Substitutions in a nanobody directed at a Burkholderiales response regulator

The target was a response regulator transcription factor from Burkholderiales, possibly a single domain of it: MPPAYRIAVVESDDLMRQLIVQWLAEAGHTVTVAQPGTLAGLQVDLVIANVSSPRSAAPLVRRLKALQHVPLIVLSARLGRGQGTSAPLIGQLGAAAVLPKPFTHGELMQAVETAMG

The starting binder was a nanobody (VHH) of 124 residues: QVQLVESGGGLVQAGGSLRLSCAASRRTSGIIAMAWFRQAPGKEREFVAKIFWLTGYITYGDSVKGRFTISRDKGKNTVYLQMDSLKPEDTAVYYCAAQVLESSPGTEVEYNYWGQGTQVTVSS

The two are predicted to dock like this:
């Protein structure tokens, strides 16, 4: 049996949030929907969080890592688009992965495996 | 806020079939999954079947695989359980449950809505 993780999801888009939660729950994970202000009290193994702005990505990643000392997967529509520079910086700040939107079910599952591995 | 109403239970002879329905009282955004559970007298509640609302991904309890089929009609906010090859061991109250995302952050996704149950009785 693949391991099951406790995963916090920070995503404000209703449809994207529902889809991410559903895919993680299908894989057997326990999912909590969170905001940055509610993360510090959660006992989770992994955080998956949307970053809406490349300019604010590094401060946000640092804040999320400080609030939870577990792996962080960053989701973003803007970090993977042609400009190419923010994803390596996010990795250097300690994010376990950057997953550009749109992504597939398989890409999300692979990111989780990689972050937990 | 969401009420789940089961129907279709009843008395049936072993080897027979029943179809259960469970309707949400109104259209509900945020449904992650709907599921059926059952509880026989003196026993713990047992998972029967689950369908994930967006993808249609399905899981079954081991005791019902191959005999029961879950399906959904998203337009009617309704889940169905087709029960074939019924055995006396299937006698139980069957409960519909839903996992619905609430607005409250920090809350684990769980079955937060339950129906009142419908009796299924399978005679020898």
């Amino acid at each position: 049996m693949p391991p099951a993780y406790r995963i916090a999801v920070v995503e404000s888009d209703d449809l994207m949030r529902q889809l991410i939660v559903q895919w993680l729950a299908e894989a057997g994970h326990t999912v909590t929907v969170a905001q940055p202000g509610t993360l510090a009290g959660l006992q989770v193994d992994l955080v998956i969080a949307n970053v809406s702005s490349p300019r604010s990505a590094a401060p946000l990643v640092r804040r999320l890592k400080a609030l939870q000392h577990v792996p962080l997967i960053v989701l973003s529509a803007r970090l993977g688009r042609g400009q190419g520079t923010s994803a390596p910086l996010i990795g250097q700040l300690g994010a376990a992965a950057v997953l550009p939107k749109p992504f597939t079910h398989g890409e999300l599952m692979q990111a989780v495996e990689t972050a937990m591995g | 806020q969401v009420q789940l109403v089961e129907s279709g239970g009843g008395l049936v002879q072993a080897g027979g079939s029943l179809r259960l329905s469970c309707a949400a009282s109104r259209r509900t955004s945020g449904i992650i999954a709907m599921a059926w559970f059952r509880q026989a007298p003196g026993k713990e509640r047992e998972f029967v079947a689950k369908i994930f609302w967006l993808t249609g991904y399905i899981t079954y309890g081991d005791s019902v695989k191959g005999r029961f089929t879950i399906s959904r009609d998203k337009g009617k906010n309704t889940v169905y359980l087709q029960m074939d090859s019924l055995k006396p061991e299937d006698t139980a109250v069957y409960y519909c449950a839903a996992q619905v995302l609430e607005s409250s952050p920090g809350t684990e996704v769980e079955y937060n809505y339950w129906g009142q149950g419908t009796q299924v009785t399978v005679s020898s």

Residues are numbered sequentially along each chain, not by an antibody convention. All structures and binding effects described here were computed, and none was measured.

The site comprised a target helix bearing Arg17, Gln18, Leu19, Val21, Gln22, Ala25 and Glu26, a strand from Thr30 to Val33, and the nearby Ala34, Gln35 and Thr38. The binder's CDR1 and CDR2 loops lay against the helix, while CDR3 ran along the strand, pairing with it through backbone hydrogen bonds. Each trial made several substitutions in the parent sequence, meaning the best design up to that point.

Trial 1. Asparagine in place of both Trp53 and Thr107 was expected to weaken binding greatly. Trp53, in CDR2, had only grazed target Gln22, and Thr107, in CDR3, had lightly touched the target strand. The variant could not be placed reliably on the target. Such marginal contacts hardly explain the loss, so either residue may have helped to shape its loop.

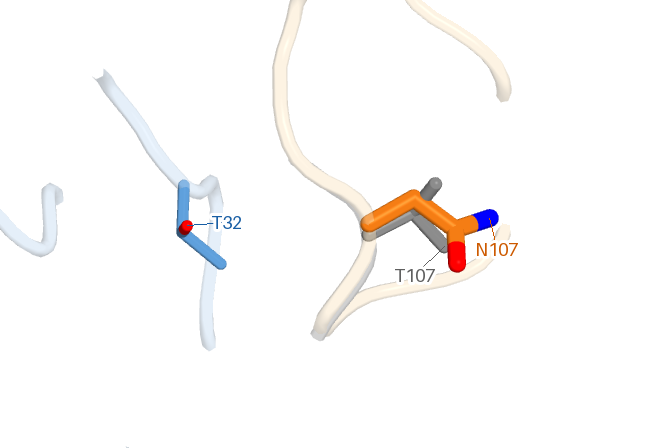
Asparagine in place of Thr107 beside target Thr32, with the old side chain gray, the new one orange and the target blue. Here and below, any dashes link polar atoms that lie close in one sampled model; only those that persist from model to model count as bonds in the text.

Trial 2. The variant with valine in place of Ile32 and tryptophan in place of Phe52 was predicted to perform far worse than the parent sequence. Ile32, in CDR1, had rested on target Gln18, Val21 and Gln22, and Phe52, in CDR2, on Gln22, Ala25 and Glu26. No dependable complex emerged. Shrinking one side chain while enlarging the other may have spoiled the fit to the helix.

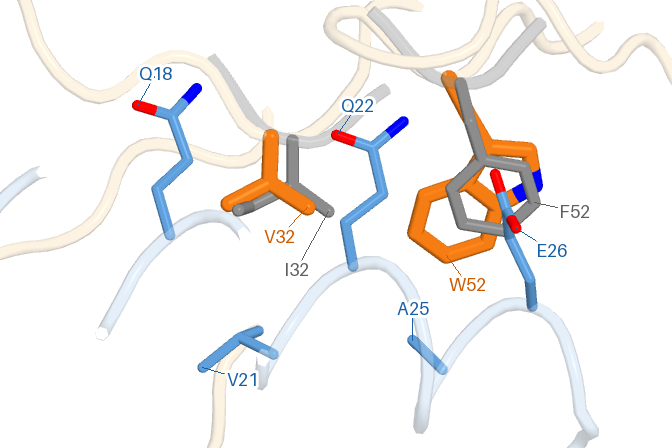
Valine in place of Ile32 and tryptophan in place of Phe52, with target Gln18, Val21, Gln22, Ala25 and Glu26.

Trial 3. The computed outcome of lysine in place of Phe52 and asparagine in place of Leu101 was a large loss. Phe52 had covered part of the helix, and Leu101, in CDR3, had lain against target Arg17, Gln18 and Val33. The binding mode became uncertain, plausibly because polar groups replaced two nonpolar contact surfaces.

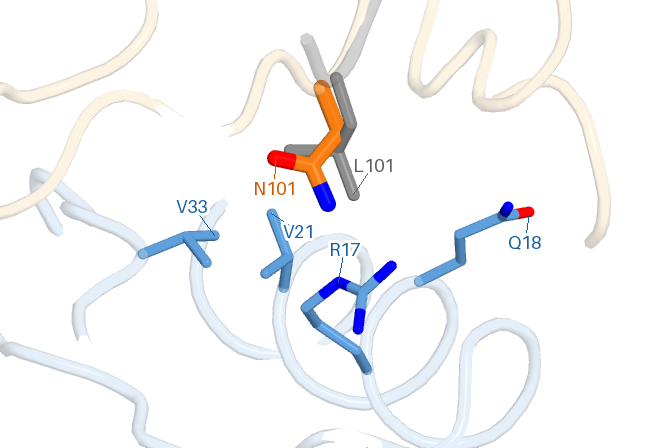
Asparagine in place of Leu101, overlaid on the earlier design's pose, with target Arg17, Gln18, Val21 and Val33.

Trial 4. Consider threonine in place of Ala33, aspartate in place of Pro105 and Asn112, and proline in place of Val109, which together greatly worsened predicted binding. The binder's Ala33 and Asn112 had made no lasting contact, whereas Pro105 had leaned on target Ala34, Gln35 and Thr38. Val109 had touched target Val21 and paired its backbone with Val31. Proline lacks an amide hydrogen and could have broken that pairing, although no reliable model of the complex was obtained.

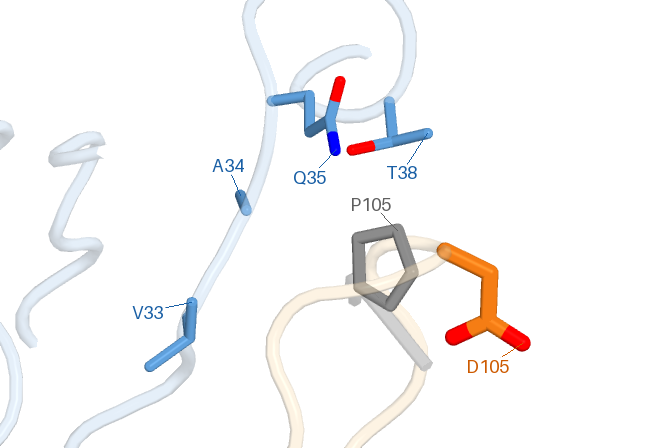
Aspartate in place of Pro105, with target Val33, Ala34, Gln35 and Thr38.

Trial 5. Alanine in place of Gly30, tyrosine in place of Ile32, asparagine in place of Leu54 and isoleucine in place of Tyr57 were expected to weaken binding severely. Gly30 had merely brushed target Gln18, but Ile32 had sat firmly on the helix. In CDR2, Leu54 had covered target Gln18, Leu19 and Gln22, and Tyr57 had rested on Glu26. With so much of this surface altered, no convincing arrangement was found.

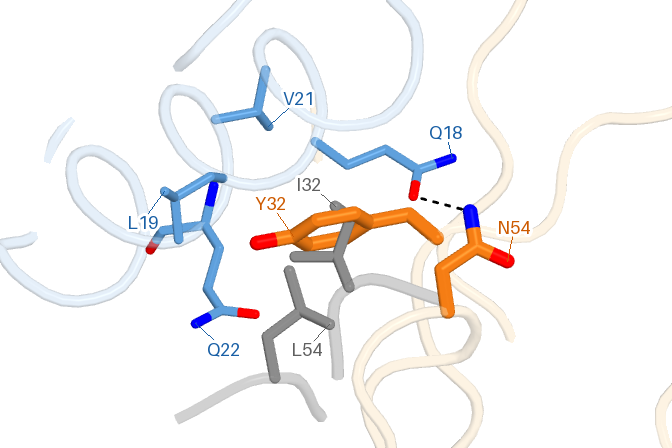
Tyrosine in place of Ile32 and asparagine in place of Leu54, with target Gln18, Leu19, Val21 and Gln22.

Trial 6. The variant with valine in place of Ile32, glycine in place of Leu54, leucine in place of Pro105 and serine in place of Glu108 fared far worse than the parent sequence in the prediction. Its position on the target was unresolved. The first two substitutions removed carbon that had faced the helix, the third removed a ring that constrained CDR3, and the fourth shortened a side chain that had met target Thr30. Any might have contributed.

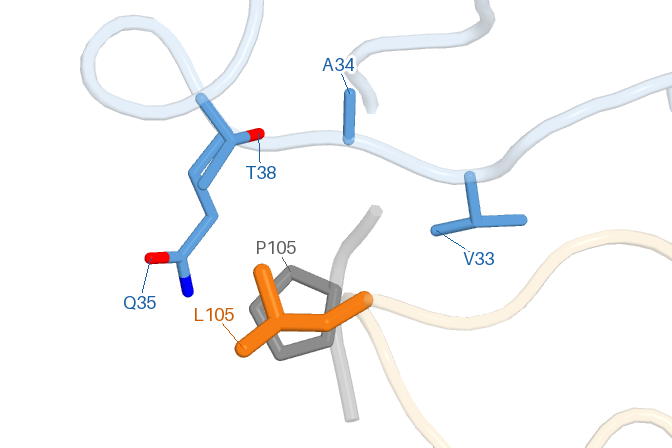
Leucine in place of Pro105, with target Val33, Ala34, Gln35 and Thr38.

Trial 7. The modelled outcome of lysine in place of Leu101 and aspartate in place of Glu108 was a steep loss. No trustworthy complex formed. Lysine would have brought a positive charge near target Arg17 and the nonpolar Val33, while the shorter aspartate may have fallen short of target Thr30.

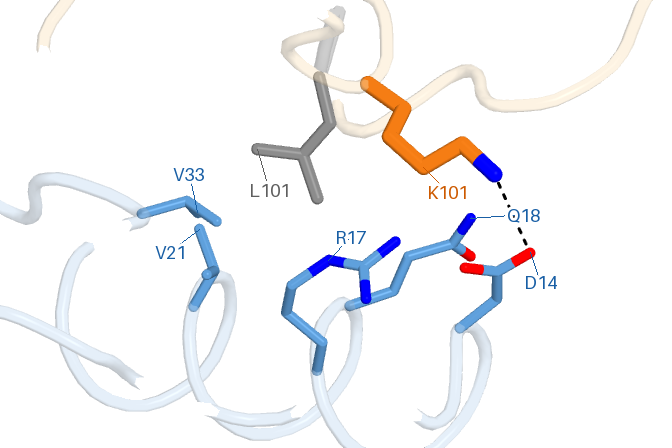
Lysine in place of Leu101, with target Asp14, Arg17, Gln18, Val21 and Val33.

Trial 8. Consider phenylalanine in place of Leu54 and leucine in place of Gly106, which sharply worsened predicted binding. Besides covering the helix, Leu54 had hydrogen-bonded through its backbone to target Gln22, and Gly106 had paired with the backbone of target Val33. Added bulk at either close approach could explain why the variant found no clear placement.

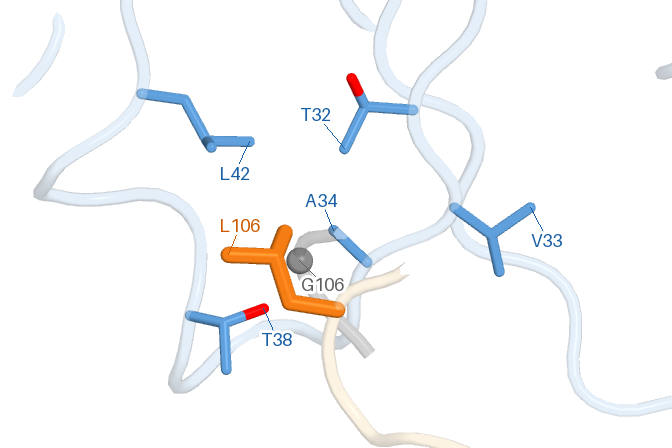
Leucine in place of Gly106, with target Thr32, Val33, Ala34, Thr38 and Leu42.

Trial 9. Tyrosine in place of Phe52, isoleucine in place of Leu54, glycine in place of Tyr57 and proline in place of Leu101 were expected to weaken binding greatly. All four original residues had lain against the target helix, and no credible complex remained. The first two changes were chemically mild, but glycine removed the ring beside target Glu26 and proline may have distorted CDR3.

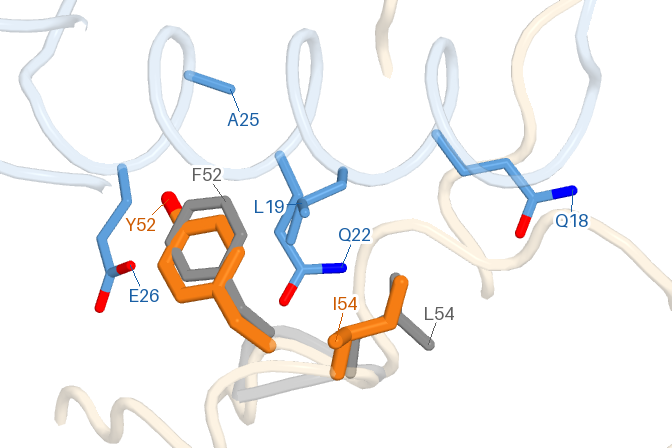
Tyrosine in place of Phe52 and isoleucine in place of Leu54, with target Gln18, Leu19, Gln22, Ala25 and Glu26.

Trial 10. The variant with alanine in place of Gly30, methionine in place of Gln99, isoleucine in place of Leu101 and valine in place of Thr107 was predicted to outperform the parent sequence. Whereas Leu101 had met target Arg17, Gln18 and Val33, Ile101 settled on Val21 and Val33, a nonpolar pair that plausibly suited it. Ala30 and Val107 remained in light contact, and Met99 had no steady partner. The binder's Ser29 gained a backbone hydrogen bond to target Gln18, while Thr55 lost a bond to Gln22. All four substitutions were carried forward, their separate shares unknown.

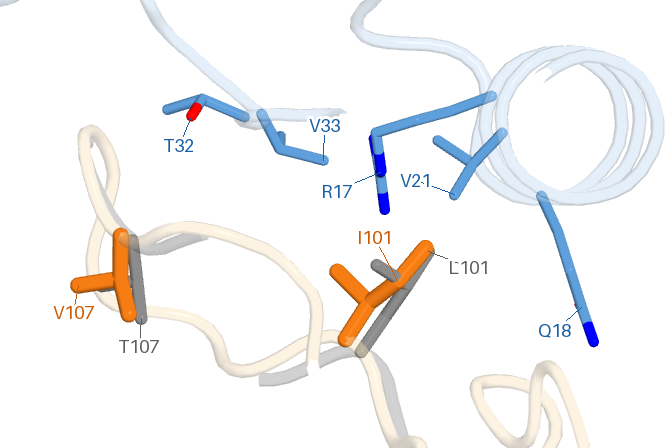
Isoleucine in place of Leu101 and valine in place of Thr107, with target Arg17, Gln18, Val21, Thr32 and Val33.

Trial 11. The computed outcome of proline in place of Glu102 and threonine in place of Ser104 was an improvement. Neither CDR3 position touched the target consistently before or after. The binder's Ile31 lost a backbone hydrogen bond to target Gln18, and Pro105 lost contact with Ala34, so the contacts did not explain the gain. Proline may have stiffened the loop. Both substitutions joined the parent sequence.

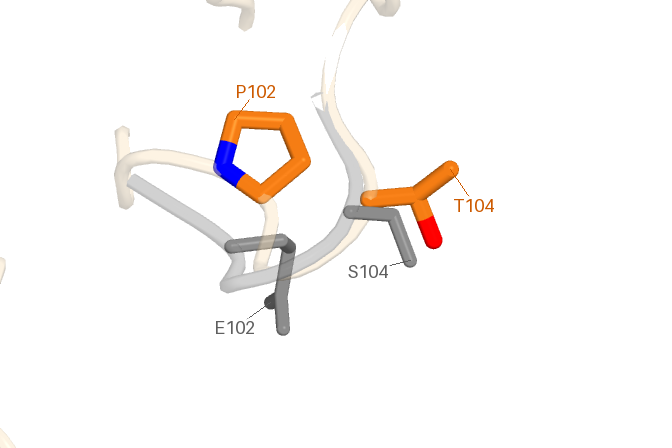
Proline in place of Glu102 and threonine in place of Ser104, with no target residue near enough to draw.

Trial 12. Consider leucine in place of Ile32 and glutamine in place of Gly106, which greatly worsened predicted binding. No secure placement was found. Leucine changed the branching of the side chain over target Gln18, Val21 and Gln22, and glutamine may have crowded the backbone pairing with target Val33.

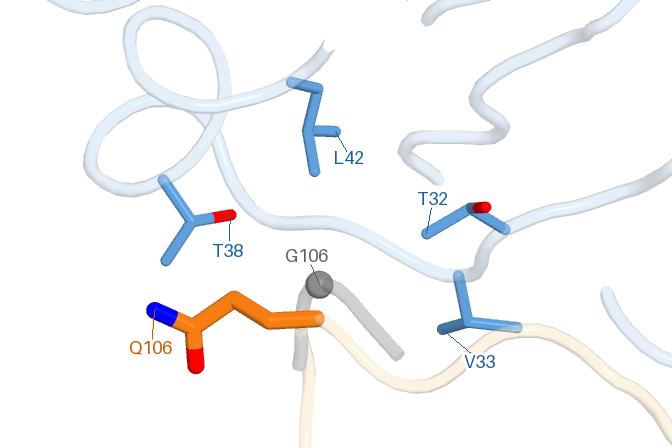
Glutamine in place of Gly106, with target Thr32, Val33, Thr38 and Leu42.

Trial 13. Tyrosine in place of Phe52 and Trp53, with serine in place of Thr55 and Gly106, was expected to weaken binding greatly. Tyr52 kept target Gln22 and Glu26 but lost Ala25, and Tyr53 still only grazed Gln22. Ser55 hydrogen-bonded to Gln22 and Glu26 but lacked threonine's packing against the latter. Ser106 preserved the pairing with target Val33 and added hydrogen bonds to Thr38, while Pro105 lost Gln35. The new polar contacts apparently did not make up for the lost packing.

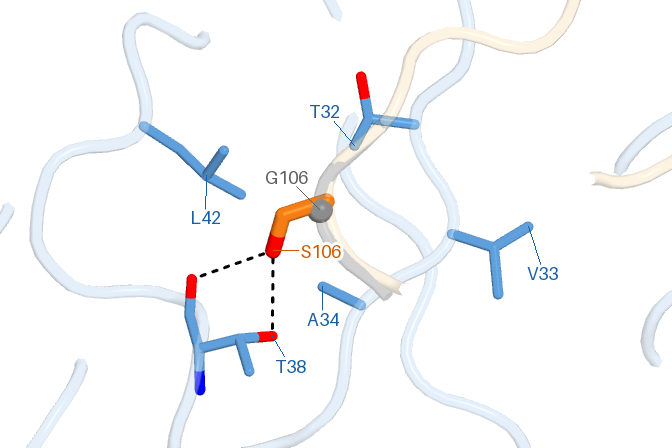
Serine in place of Gly106, with target Thr32, Val33, Ala34, Thr38 and Leu42.

Trial 14. The variant with glycine in place of Ala30 and proline in place of Ser103 was predicted to perform on par with the parent sequence. Binder position 30 still skimmed target Gln18, and position 103 still had no steady contact. Pro105 regained target Ala34 as Ser29 lost its bond to Gln18, changes that may have offset each other. The parent sequence was retained.

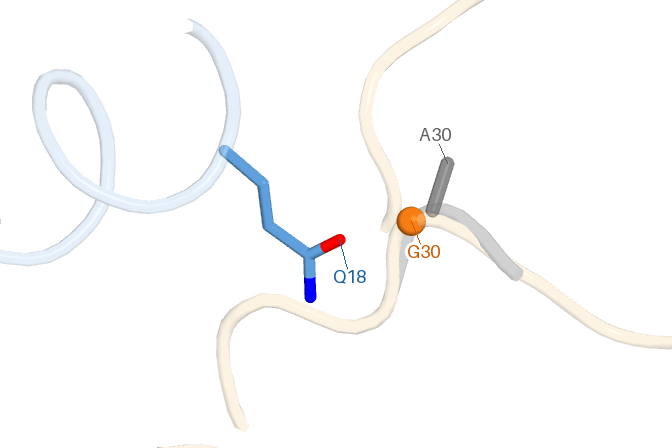
Glycine in place of Ala30, with target Gln18.

Trial 15. The modelled outcome of asparagine in place of Ser29 and proline in place of Ala30 was essentially no change. Pro30 pressed more closely on target Gln18 than alanine had, but Asn29 lacked serine's backbone bond to it, and Ile101 lost a contact with the same residue. This edge of CDR1 appeared tolerant, and neither substitution was kept.

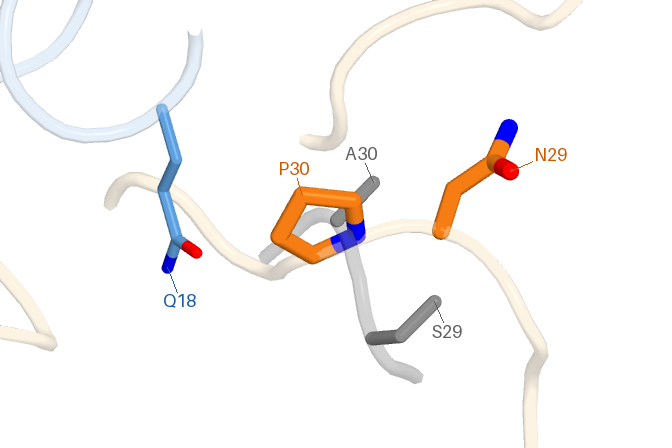
Asparagine in place of Ser29 and proline in place of Ala30, with target Gln18.

Trial 16. Consider leucine in place of Ile31 and phenylalanine in place of Tyr111, which improved predicted binding. Ile31 had no lasting contact in the parent sequence, whereas Leu31 hydrogen-bonded through its backbone to target Gln18, perhaps because CDR1 sat slightly differently. Position 111, in CDR3, made no steady contact in either form, and Ile101 lost contact with Gln18. Both substitutions were carried forward.

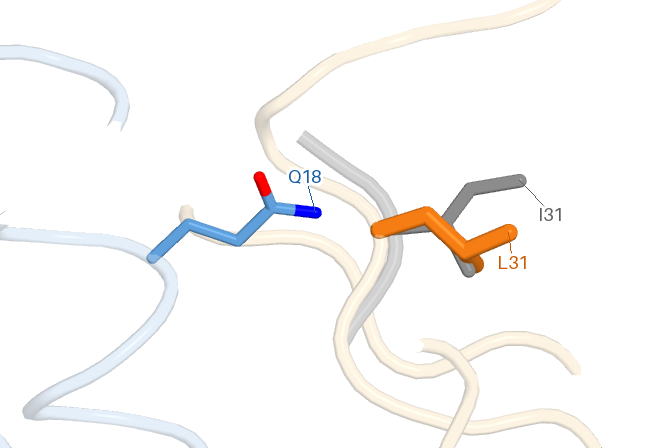
Leucine in place of Ile31, with target Gln18.

Trial 17. Isoleucine in place of Ala30 and Val109, lysine in place of Tyr57 and valine in place of Ile101 were expected to weaken binding greatly. Ile30 and Ile109 reproduced their predecessors' contacts. The shorter Val101 kept target Val33 but lost Val21, and Lys57 exchanged packing on target Glu26 for a hydrogen bond to its backbone. The binder's Ile32 and Leu54 also lost Gln18, and Trp53 lost a backbone bond to Gln22, suggesting a looser hold on the helix.

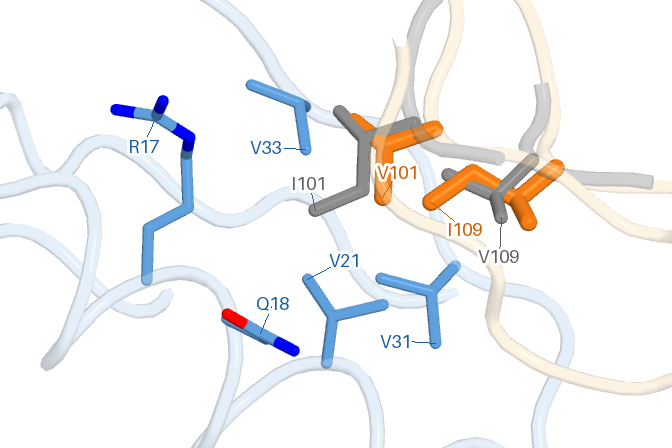
Valine in place of Ile101 and isoleucine in place of Val109, with target Arg17, Gln18, Val21, Val31 and Val33.

The best design came from trial 16 and combined Ala30, Leu31, Met99, Ile101, Pro102, Thr104, Val107 and Phe111. It was predicted to bind far better than the starting nanobody, through a confidently modelled interface.

Its sequence was: QVQLVESGGGLVQAGGSLRLSCAASRRTSALIAMAWFRQAPGKEREFVAKIFWLTGYITYGDSVKGRFTISRDKGKNTVYLQMDSLKPEDTAVYYCAAMVIPSTPGVEVEFNYWGQGTQVTVSS

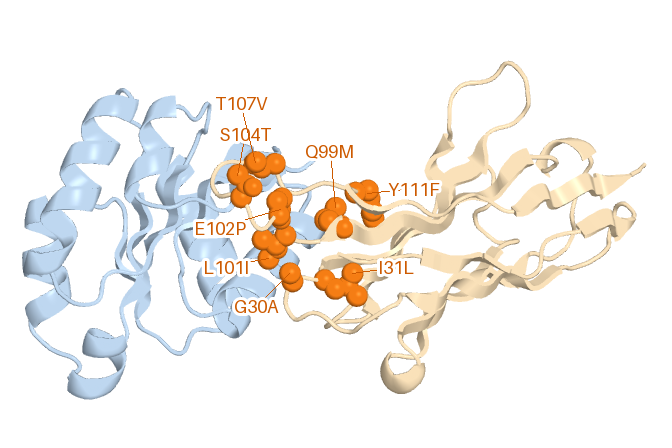
The whole final complex, with the target pale blue, the binder pale orange and the side chains that differ from the start as orange spheres.

The predictions favored nonpolar and aromatic side chains against the target helix: Ile32 over Gln18, Val21 and Gln22, Phe52 reaching Ala25, Leu54 over Leu19, and Tyr57 on Glu26. Hydrogen bonds supplemented this packing, from the binder's backbone at positions 29 and 31 to Gln18, from its backbone at 53 and 54 to Gln22, and from Thr55 to Gln22 and Glu26. In CDR3 they favored isoleucine at 101, spanning target Val21 and Val33, with Gly106 and Val109 pairing with the strand, Pro105 against Ala34 and Gln35, and Glu108 against Thr30.

Because substitutions were always combined, the cautions are inferences. The predictions argued against reshaping binder positions 32, 52 and 54, placing polar, charged or shorter residues at 101, adding a side chain at 106, putting proline at 109, and trading packing for hydrogen bonds. They favored leaving this core intact, apart from a like-for-like nonpolar exchange at 101, and making changes at its margins in CDR1 and CDR3.